A single glutamine on a strand of TusC, a sulfurtransferase complex subunit from Pseudoalteromonas, meets the third binding loop of both chains of the antibody Fv examined here. Around it, the target presents several acidic side chains and a helical patch of alanine and leucine. All structures and outcomes below are computed, and none is measured.

Target sequence: MSENILVINHTAPFDGANIREGLDMALIFAALDQNVSWLFKGPAVLALKAGNNASHLGMKNYFKQLKTLEIYDVEQIYVCAEAMSQFDLTTDDLNIDAQLLTLDAQQALLQQQDKVVSL

Starting Fv: VH: QVQLQESGPGLVKPSETLSLTCTVSGFSVTSREVHWVRQAPGKGLEWLGVIFGSGFSQYNTPFTSRLTISVDTSKNQFSLKLSSVTAADTAVYYCARRRRLALDHWGQGTLVTVSS VL: EIVLTQSPDFQSVTPKEKVTITCRASQSVSKYLHWYQQKPDQSPKLLIKHASELQSGIPSRFSGSGSGTDFTLTINSLEAEDAATYYCQQSYMVQSTFGQGTKLEIK

Predicted complex (target, then binder):
């Protein structure tokens, strides 16, 4: 029986391990046939910026791993509309396809989850 | 092969509730969503709302007090209920699947007429 | 709410000519703007996704361009079968919207 799993990233991107952990968690649950949503809140939205320096060691595979999202059919990827506004970002600034959710929509999303993993 | 099919009554009386079902096949309903769109005769497309297999839903703002969209994943069915209908709710109602943010497959549509 | 305004509302066109339809968004929708074709008594059909990506099975005479607020659908060398109503749609927000439509007729 599939469960509804929400992965939340909410910490600043200067620790690249949290972003990799979020991606790994989303892909692992998707590979186990769970219904996965992935939400970026607060300063974590900065981790999605296109042009983030891929020359950081250990970050080059991050961008290649984003293509794996398509293989596992992970399309429920959201960014907090309020955080995007706070950091002056639009989805043009992001390196993945994601939709905006307002705080109210995020609460509605949370209410439907069986498990929530915050990073 | 992705298929969606709307069904429901063709005629509904004013002030009553319009109820429709969208039966789907050819994709996993647990990780996908269905959008509801309607089109009044001679008019354009009007987005009504979306529901995901999880039950997460969002509605077009004017409809939030009258519209309920639901899912039964065991039956591959999505449902729409619109309460307190008037003649303005006469329309062809479509369900459609989203993939890569676009509505790539649509049902054939079902006409609902609101009349005494 | 993001409002999409299409232009023109209606156009009568000679076969084999180039047709351009525009869609303007009230705020940036990035590239998450899609085009649909609806022939009389039929369901809408996806033509273009993500502003410029042609959907599988759609003839190459259709193309799309734009980003942000201004988008264009182009039909190079119009065919009689292209007589239809065309709609743009944004999916930038989970709450989606459609443009009002552009009806093309053949002279």
């Amino acid at each position: 029986m599939s469960e509804n799993i929400l992965v939340i990233n909410h910490t600043a991107p200067f620790d690249g391990a949290n972003i990799r952990e979020g991606l790994d968690m989303a892909l692992i649950f998707a590979a186990l046939d769970q219904n996965v949503s992935w939400l970026f809140k607060g300063p974590a939205v900065l981790a999605l910026k296109a042009g983030n320096n891929a020359s950081h060691l250990g970050m080059k595979n991050y961008f290649k791993q984003l293509k794996t999202l398509e293989i596992y059919d992970v399309e429920q990827i959201y960014v907090c509309a309020e955080a995007m506004s706070q950091f002056d970002l639009t989805t043009d600034d992001l390196n993945i396809d994601a939709q905006l959710l307002t705080l109210d929509a995020q609460q509605a999303l949370l209410q439907q989850q069986d498990k929530v993993v915050s990073l | 092969q992705v298929q969606l099919q709307e069904s429901g009554p063709g005629l509904v009386k004013p002030s009553e509730t319009l109820s429709l079902t969208c039966t789907v096949s050819g994709f996993s309903v647990t990780s996908r969503e269905v959008h509801w769109v309607r089109q009044a005769p001679g008019k354009g497309l009007e987005w009504l709302g979306v529901i995901f297999g999880s039950g997460f839903s969002q509605y077009n703002t004017p409809f939030t007090s009258r519209l309920t969209i639901s899912v039964d994943t065991s039956k591959n069915q999505f449902s729409l209920k619109l309460s307190s209908v008037t003649a303005a709710d006469t329309a062809v109602y479509y369900c459609a699947r989203r993939r890569r943010l676009a509505l790539d497959h649509w049902g054939q549509g079902t006409l609902v007429t609101v009349s005494s | 709410e993001i409002v999409l305004t299409q232009s023109p509302d209606f156009q009568s066109v000679t076969p084999k000519e180039k047709v351009t339809i525009t869609c303007r968004a009230s705020q940036s929708v990035s590239k998450y703007l899609h085009w649909y074709q609806q022939k009389p008594d039929q369901s809408p059909k996806l033509l273009i996704k993500h502003a410029s990506e042609l959907q599988s099975g759609i003839p190459s005479r259709f193309s799309g361009s734009g980003s942000g607020t201004d988008f264009t659908l182009t039909i190079n060398s119009l065919e009689a079968e292209d007589a239809a109503t065309y709609y743009c749609q944004q999916s930038y927000m989970v709450q989606s919207t459609f443009g009002q439509g552009t009806k093309l007729e053949i002279k």

Numbering is sequential along each chain and follows no antibody scheme, with the target's glutamine falling at Gln99. Each variant is made from and compared with the template, the best design so far, which is initially the starting Fv.

## Heavy-chain p.Ser31Asn

Heavy-chain Ser31 only grazes target Asn35 and Gln76. Think of p.Ser31Asn as a predicted upgrade to binding. The asparagine rests against target Asp73, and heavy-chain Ser54 gains a backbone hydrogen bond to target Asn4. A longer polar side chain probably reaches this polar surface more easily. The mutation enters the template.

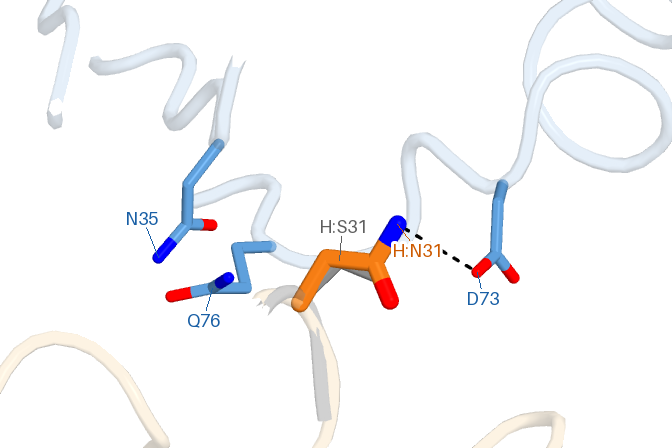
Heavy-chain p.Ser31Asn, with the old side chain gray, the new one orange, and target Asn35, Asp73 and Gln76 blue. In every panel, a dashed line is a polar contact in that particular model; some don't hold up in repeat predictions, and the text doesn't count them.

## Heavy-chain p.Phe56Met

Heavy-chain Phe56 lies against Ala108 and Leu109 of a target helix. With p.Phe56Met, predicted binding suffers greatly. Methionine keeps only the Leu109 contact, and among other rearrangements light-chain Tyr92 loses its backbone bond to target Leu100. A flexible chain seemingly covers this nonpolar patch less well than a ring.

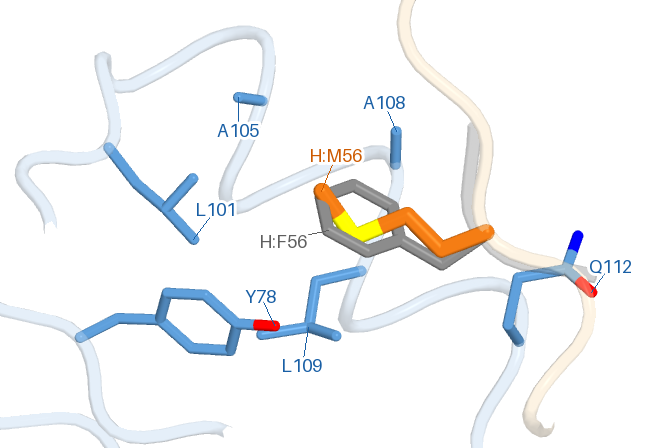
Heavy-chain p.Phe56Met with target Tyr78, Ala108 and Leu109.

## Heavy-chain p.Phe56Arg

Arginine now replaces the same ring on target Ala108 and Leu109. The computed verdict on p.Phe56Arg is a large loss. The variant cannot be placed reliably on the target, plausibly because burying a charge against nonpolar side chains is costly.

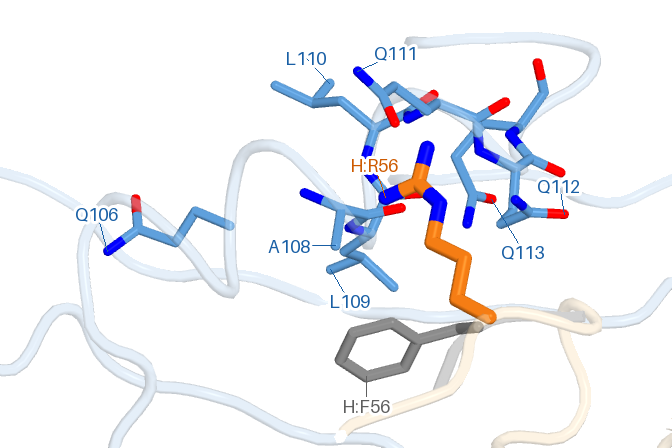
Heavy-chain p.Phe56Arg, overlaid on the template pose, with target Ala108, Leu109 and Gln112.

## Heavy-chain p.Ser54Leu + light-chain p.Tyr92Ser

Heavy-chain Ser54 touches target Asn4 and bonds to it through its backbone, while light-chain Tyr92 covers target Thr90, Thr91 and Leu100. The variant is predicted to engage the target less tightly than the template does. Leucine still touches Asn4 but loses the bond, and serine retains only the backbone pairing with Leu100. Either loss could be responsible.

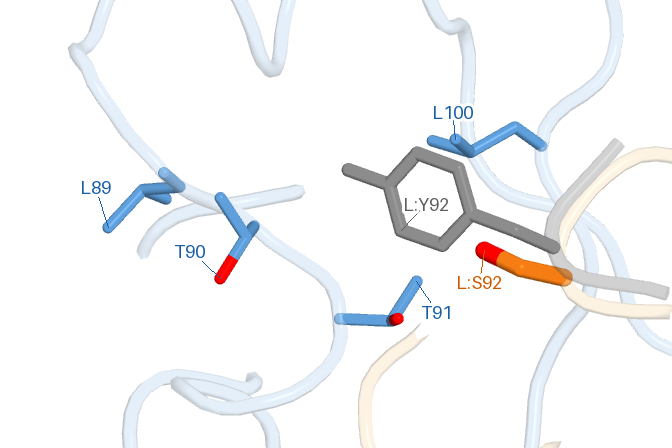
Light-chain p.Tyr92Ser with target Thr90, Thr91 and Leu100.

## Heavy-chain p.Arg100Met

Heavy-chain Arg100 leans on target Glu70, and its backbone bonds to target Glu75. Given p.Arg100Met, the Fv is expected to bind far less strongly. It adopts a different pose, with methionine against target Thr90, Thr91 and Leu100. The positive charge may help orient the loop toward the acidic surface.

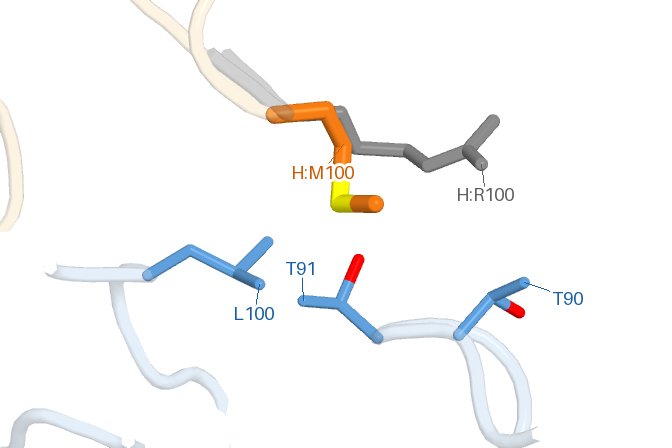
Heavy-chain p.Arg100Met with target Thr90, Thr91 and Leu100, the template overlaid on the variant pose.

## Light-chain p.Ser30Gly

Light-chain Ser30 contacts target Asp92 and hydrogen-bonds to its backbone. Following p.Ser30Gly, modelled binding is enhanced. Glycine hardly reaches Asp92, so the contacts do not explain the gain, although extra backbone freedom may help the loop settle. The mutation is carried forward.

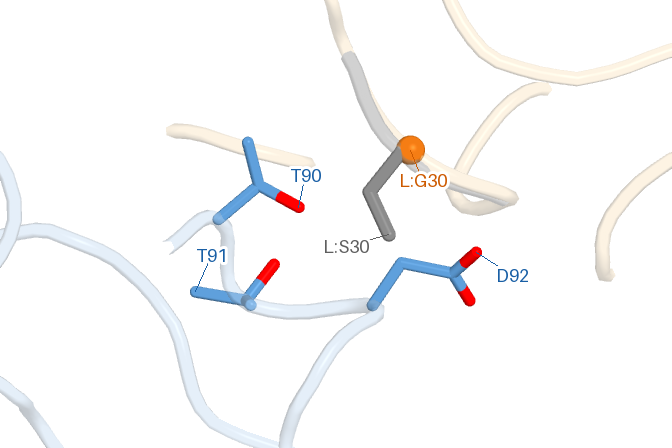
Light-chain p.Ser30Gly with target Thr90, Thr91 and Asp92.

## Heavy-chain p.Arg100Ser + light-chain p.Ser91Arg

Both original residues bond through their backbones, heavy-chain Arg100 to target Glu75 and light-chain Ser91 to target Gln99. The pair amounts to a predicted downgrade. Both bonds survive, but heavy-chain Arg98 trades its bond to Gln99 for a salt bridge with Glu75. This rearrangement or the relocated charge may be the cause, and neither mutation can be singled out.

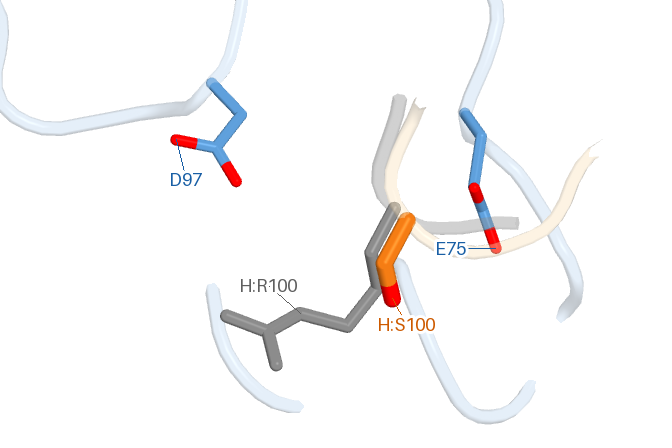
Heavy-chain p.Arg100Ser with target Glu75 and Asp97.

## Heavy-chain p.Asn31Arg

In the current template, heavy-chain Asn31 merely brushes target Asn35, Asp73 and Gln76. With p.Asn31Arg, predicted binding is essentially unaffected. Arginine forms a salt bridge with target Asp33, touches Asn35 and bonds to the backbone of target Tyr72. Contacts lost by heavy-chain Thr30 and Ser54 may offset these gains. The template keeps asparagine.

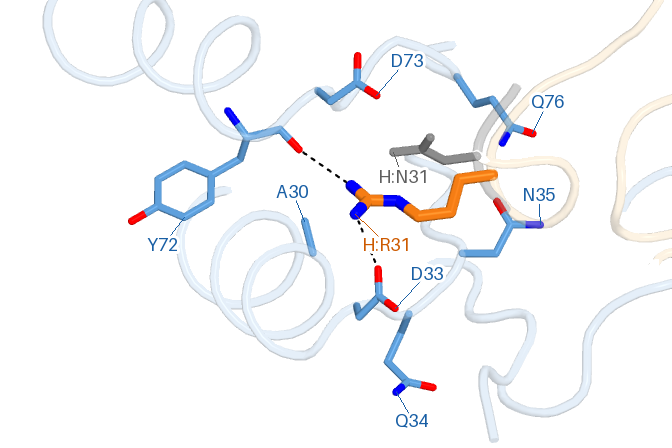
Heavy-chain p.Asn31Arg with target Asp33, Asn35 and Tyr72.

## Light-chain p.Lys31Arg + p.Tyr92Val

Light-chain Lys31 touches target Asp92 and forms a salt bridge with target Asp97, while light-chain Tyr92 rests on target Thr90, Thr91 and Leu100. The computed verdict is a large loss. The pose shifts, leaving arginine without a stable partner and valine skimming target Glu82. Disturbing two neighbouring supports may unseat the light chain, but their separate effects are unresolved.

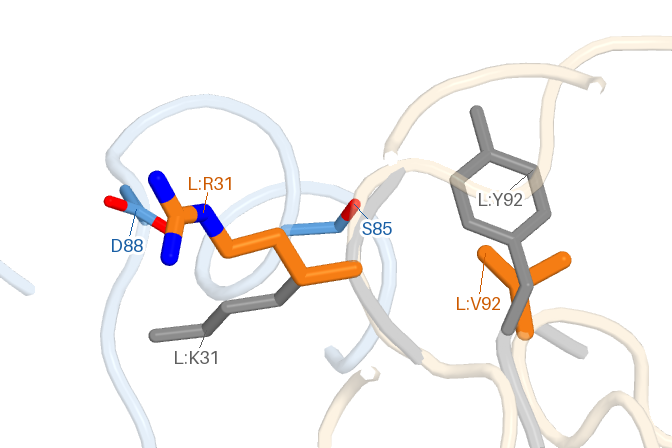
Light-chain p.Lys31Arg + p.Tyr92Val with target Ser85 and Asp88, the template overlaid on the variant pose.

## Heavy-chain p.Phe52Ser + light-chain p.Tyr92Val

Heavy-chain Phe52 sits against target Gln76, and light-chain Tyr92 against target Thr90, Thr91 and Leu100. This variant is predicted to engage the target more tightly than the template does, and both mutations are retained. Serine scarcely meets Gln76, while valine keeps Thr91, Leu100 and the backbone pairing. Heavy-chain Phe56 gains contact with target Tyr78, perhaps using room freed by the lost ring. Valine can therefore be accommodated, though the credit cannot be divided.

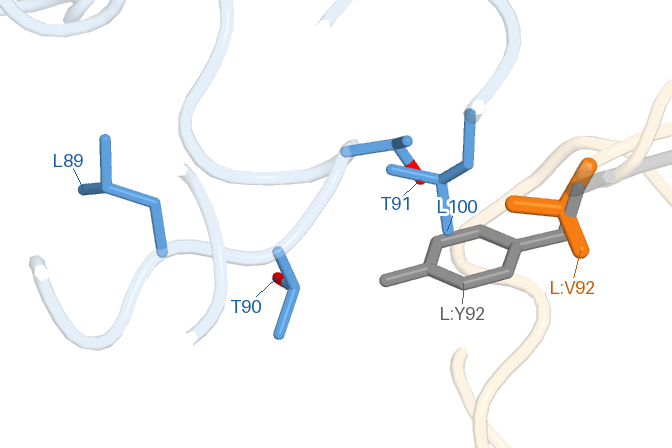
Light-chain p.Tyr92Val with target Thr90, Thr91 and Leu100.

## Heavy-chain p.Arg32Thr + light-chain p.Val94Phe

Heavy-chain Arg32 forms salt bridges with target Asp73 and Glu75, and light-chain Val94 nestles among target Tyr78, Gln99 and Leu101. With both mutated, the Fv is expected to bind less strongly. Threonine loses both bridges, and phenylalanine touches only Leu101. Lost charge pairing, excess bulk or both apparently outweigh new bonds elsewhere, including a bridge from heavy-chain Arg99 to target Asp73.

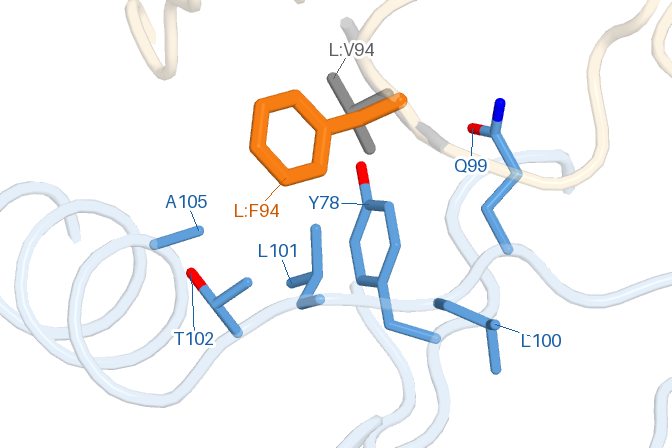
Light-chain p.Val94Phe with target Tyr78, Gln99 and Leu101.

## Heavy-chain p.Arg98Ser

Heavy-chain Arg98 hydrogen-bonds to target Gln99 and the backbone of target Glu75. Following p.Arg98Ser, predicted binding is greatly reduced. No dependable pose emerges, but serine is presumably too short to link these two parts of the target.

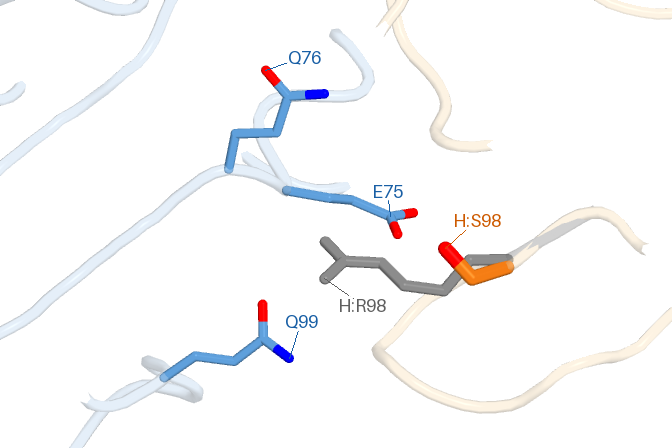
Heavy-chain p.Arg98Ser, overlaid on the template pose, with target Glu75, Gln76 and Gln99.

## Heavy-chain p.Arg99His

Heavy-chain Arg99 makes only glancing contact with target Glu75 in this template. In the predictions, p.Arg99His counts as roughly neutral for binding. Histidine hydrogen-bonds to Glu75, which may compensate for the lost charge. The template is unchanged.

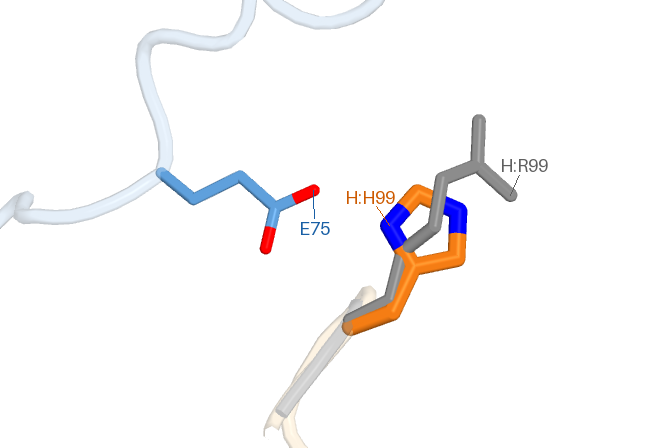
Heavy-chain p.Arg99His with target Glu75.

## Light-chain p.Val92Glu

Light-chain Val92 touches target Thr91 and Leu100, pairing backbones with the latter. With p.Val92Glu, modelled binding suffers severely. Glutamate finds no lasting target contact. Its charge probably suits neither the leucine nor the target's nearby Asp92 and Asp97.

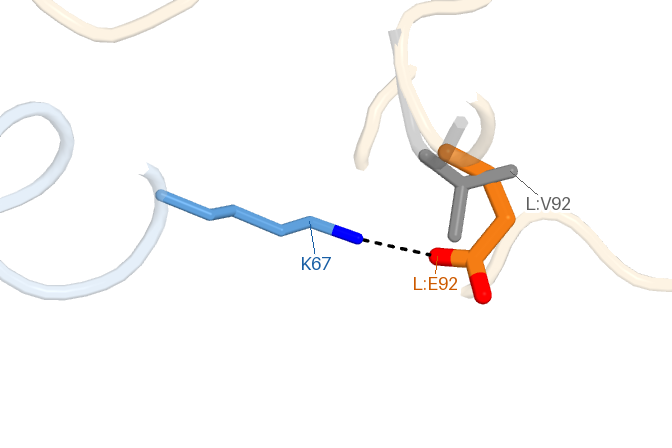
Light-chain p.Val92Glu with target Lys67, the template overlaid on the variant pose.

## Heavy-chain p.Arg98His

Histidine replaces the arginine linking target Gln99 to the target's Glu75 backbone. The computed verdict on p.Arg98His is a large loss. The variant's placement is uncertain. Like serine, histidine probably lacks the reach and the multiple hydrogen-bond donors needed to hold both partners.

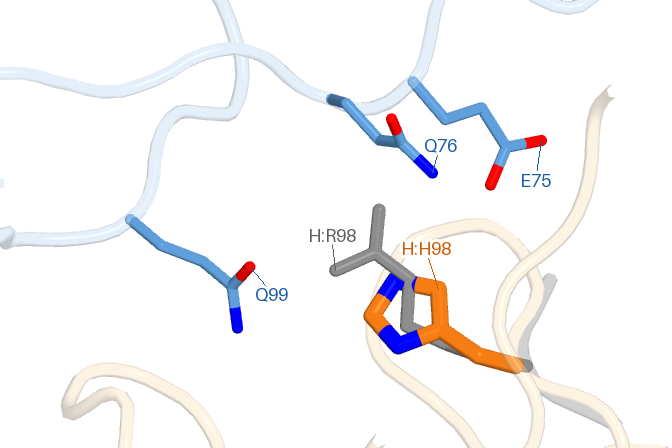
Heavy-chain p.Arg98His, overlaid on the template pose, with target Glu75, Gln76 and Gln99.

## Heavy-chain p.Phe56Gln + p.Arg99Tyr

Heavy-chain Phe56 now contacts target Tyr78, Leu101, Ala108 and Leu109, whereas heavy-chain Arg99 just grazes target Glu75. The variant is predicted to engage the target far less tightly than the template does, and it yields no trustworthy pose. Losing the ring from the nonpolar patch would fit the earlier results, but the tyrosine may also contribute.

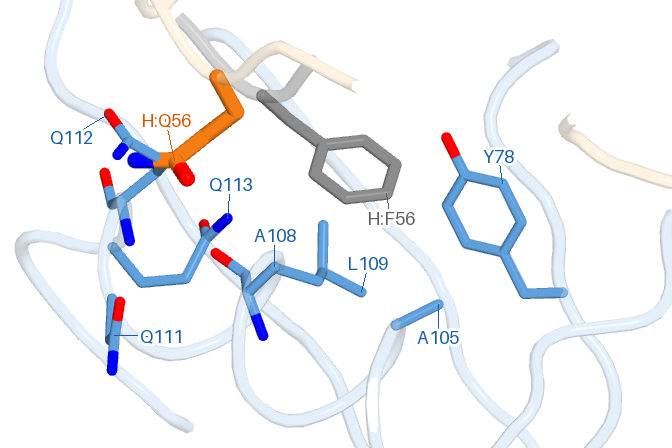
Heavy-chain p.Phe56Gln, overlaid on the template pose, with target Tyr78, Ala108 and Leu109.

## Heavy-chain p.Gly53Ser + light-chain p.Ser91Gln

Heavy-chain Gly53 lightly touches target Asn35, and the backbone of light-chain Ser91 bonds to target Gln99. With these mutations, the Fv is expected to bind far less strongly. Both add bulk and might crowd their loops, but without a reliable pose the contacts offer no explanation.

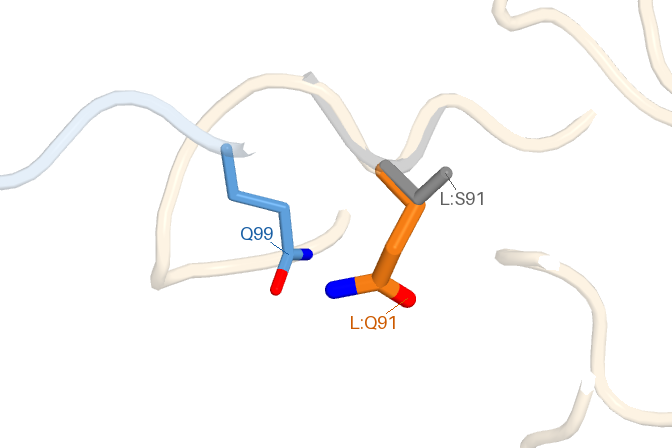
Light-chain p.Ser91Gln, overlaid on the template pose, with target Gln99.

## The resulting design

The best design carries heavy-chain p.Ser31Asn + p.Phe52Ser and light-chain p.Ser30Gly + p.Tyr92Val. Its predicted binding is far better than that of the starting Fv, and its interface is modelled with confidence.

Final Fv: VH: QVQLQESGPGLVKPSETLSLTCTVSGFSVTNREVHWVRQAPGKGLEWLGVISGSGFSQYNTPFTSRLTISVDTSKNQFSLKLSSVTAADTAVYYCARRRRLALDHWGQGTLVTVSS VL: EIVLTQSPDFQSVTPKEKVTITCRASQSVGKYLHWYQQKPDQSPKLLIKHASELQSGIPSRFSGSGSGTDFTLTINSLEAEDAATYYCQQSVMVQSTFGQGTKLEIK

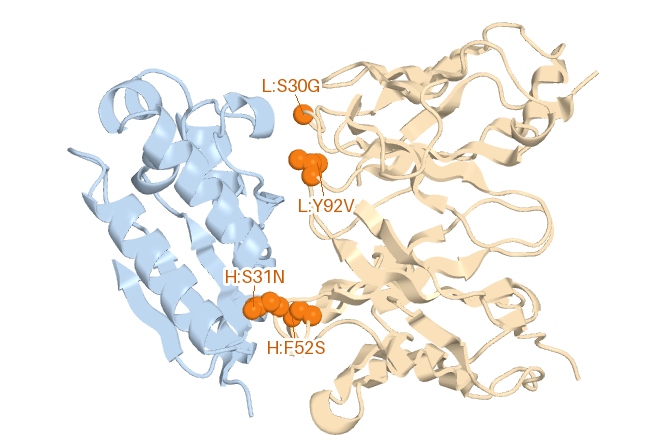
The final complex, with the target pale blue, the binder pale orange and side chains that differ from the start as orange spheres.

The predictions most clearly favor two anchors: a phenylalanine ring at heavy-chain 56, against target Tyr78, Leu101, Ala108 and Leu109, and an arginine at heavy-chain 98, linking target Glu75 and Gln99. They also favor arginine at heavy-chain 100, facing target Glu70, and, on evidence from a paired mutation, at heavy-chain 32, facing target Asp73 and Glu75.

Along the target strand from Gln99 to Leu101, the preferred design places compact nonpolar valines at light-chain 92 and 94, keeps light-chain Ser91 and preserves the backbone hydrogen bonds. At the margins, the predictions favor a polar residue longer than serine at heavy-chain 31 and glycine at light-chain 30, while heavy-chain 99 accepts arginine or histidine. They disfavor replacing either anchor, placing an acid at light-chain 92, and enlarging heavy-chain Gly53 and light-chain Ser91 together.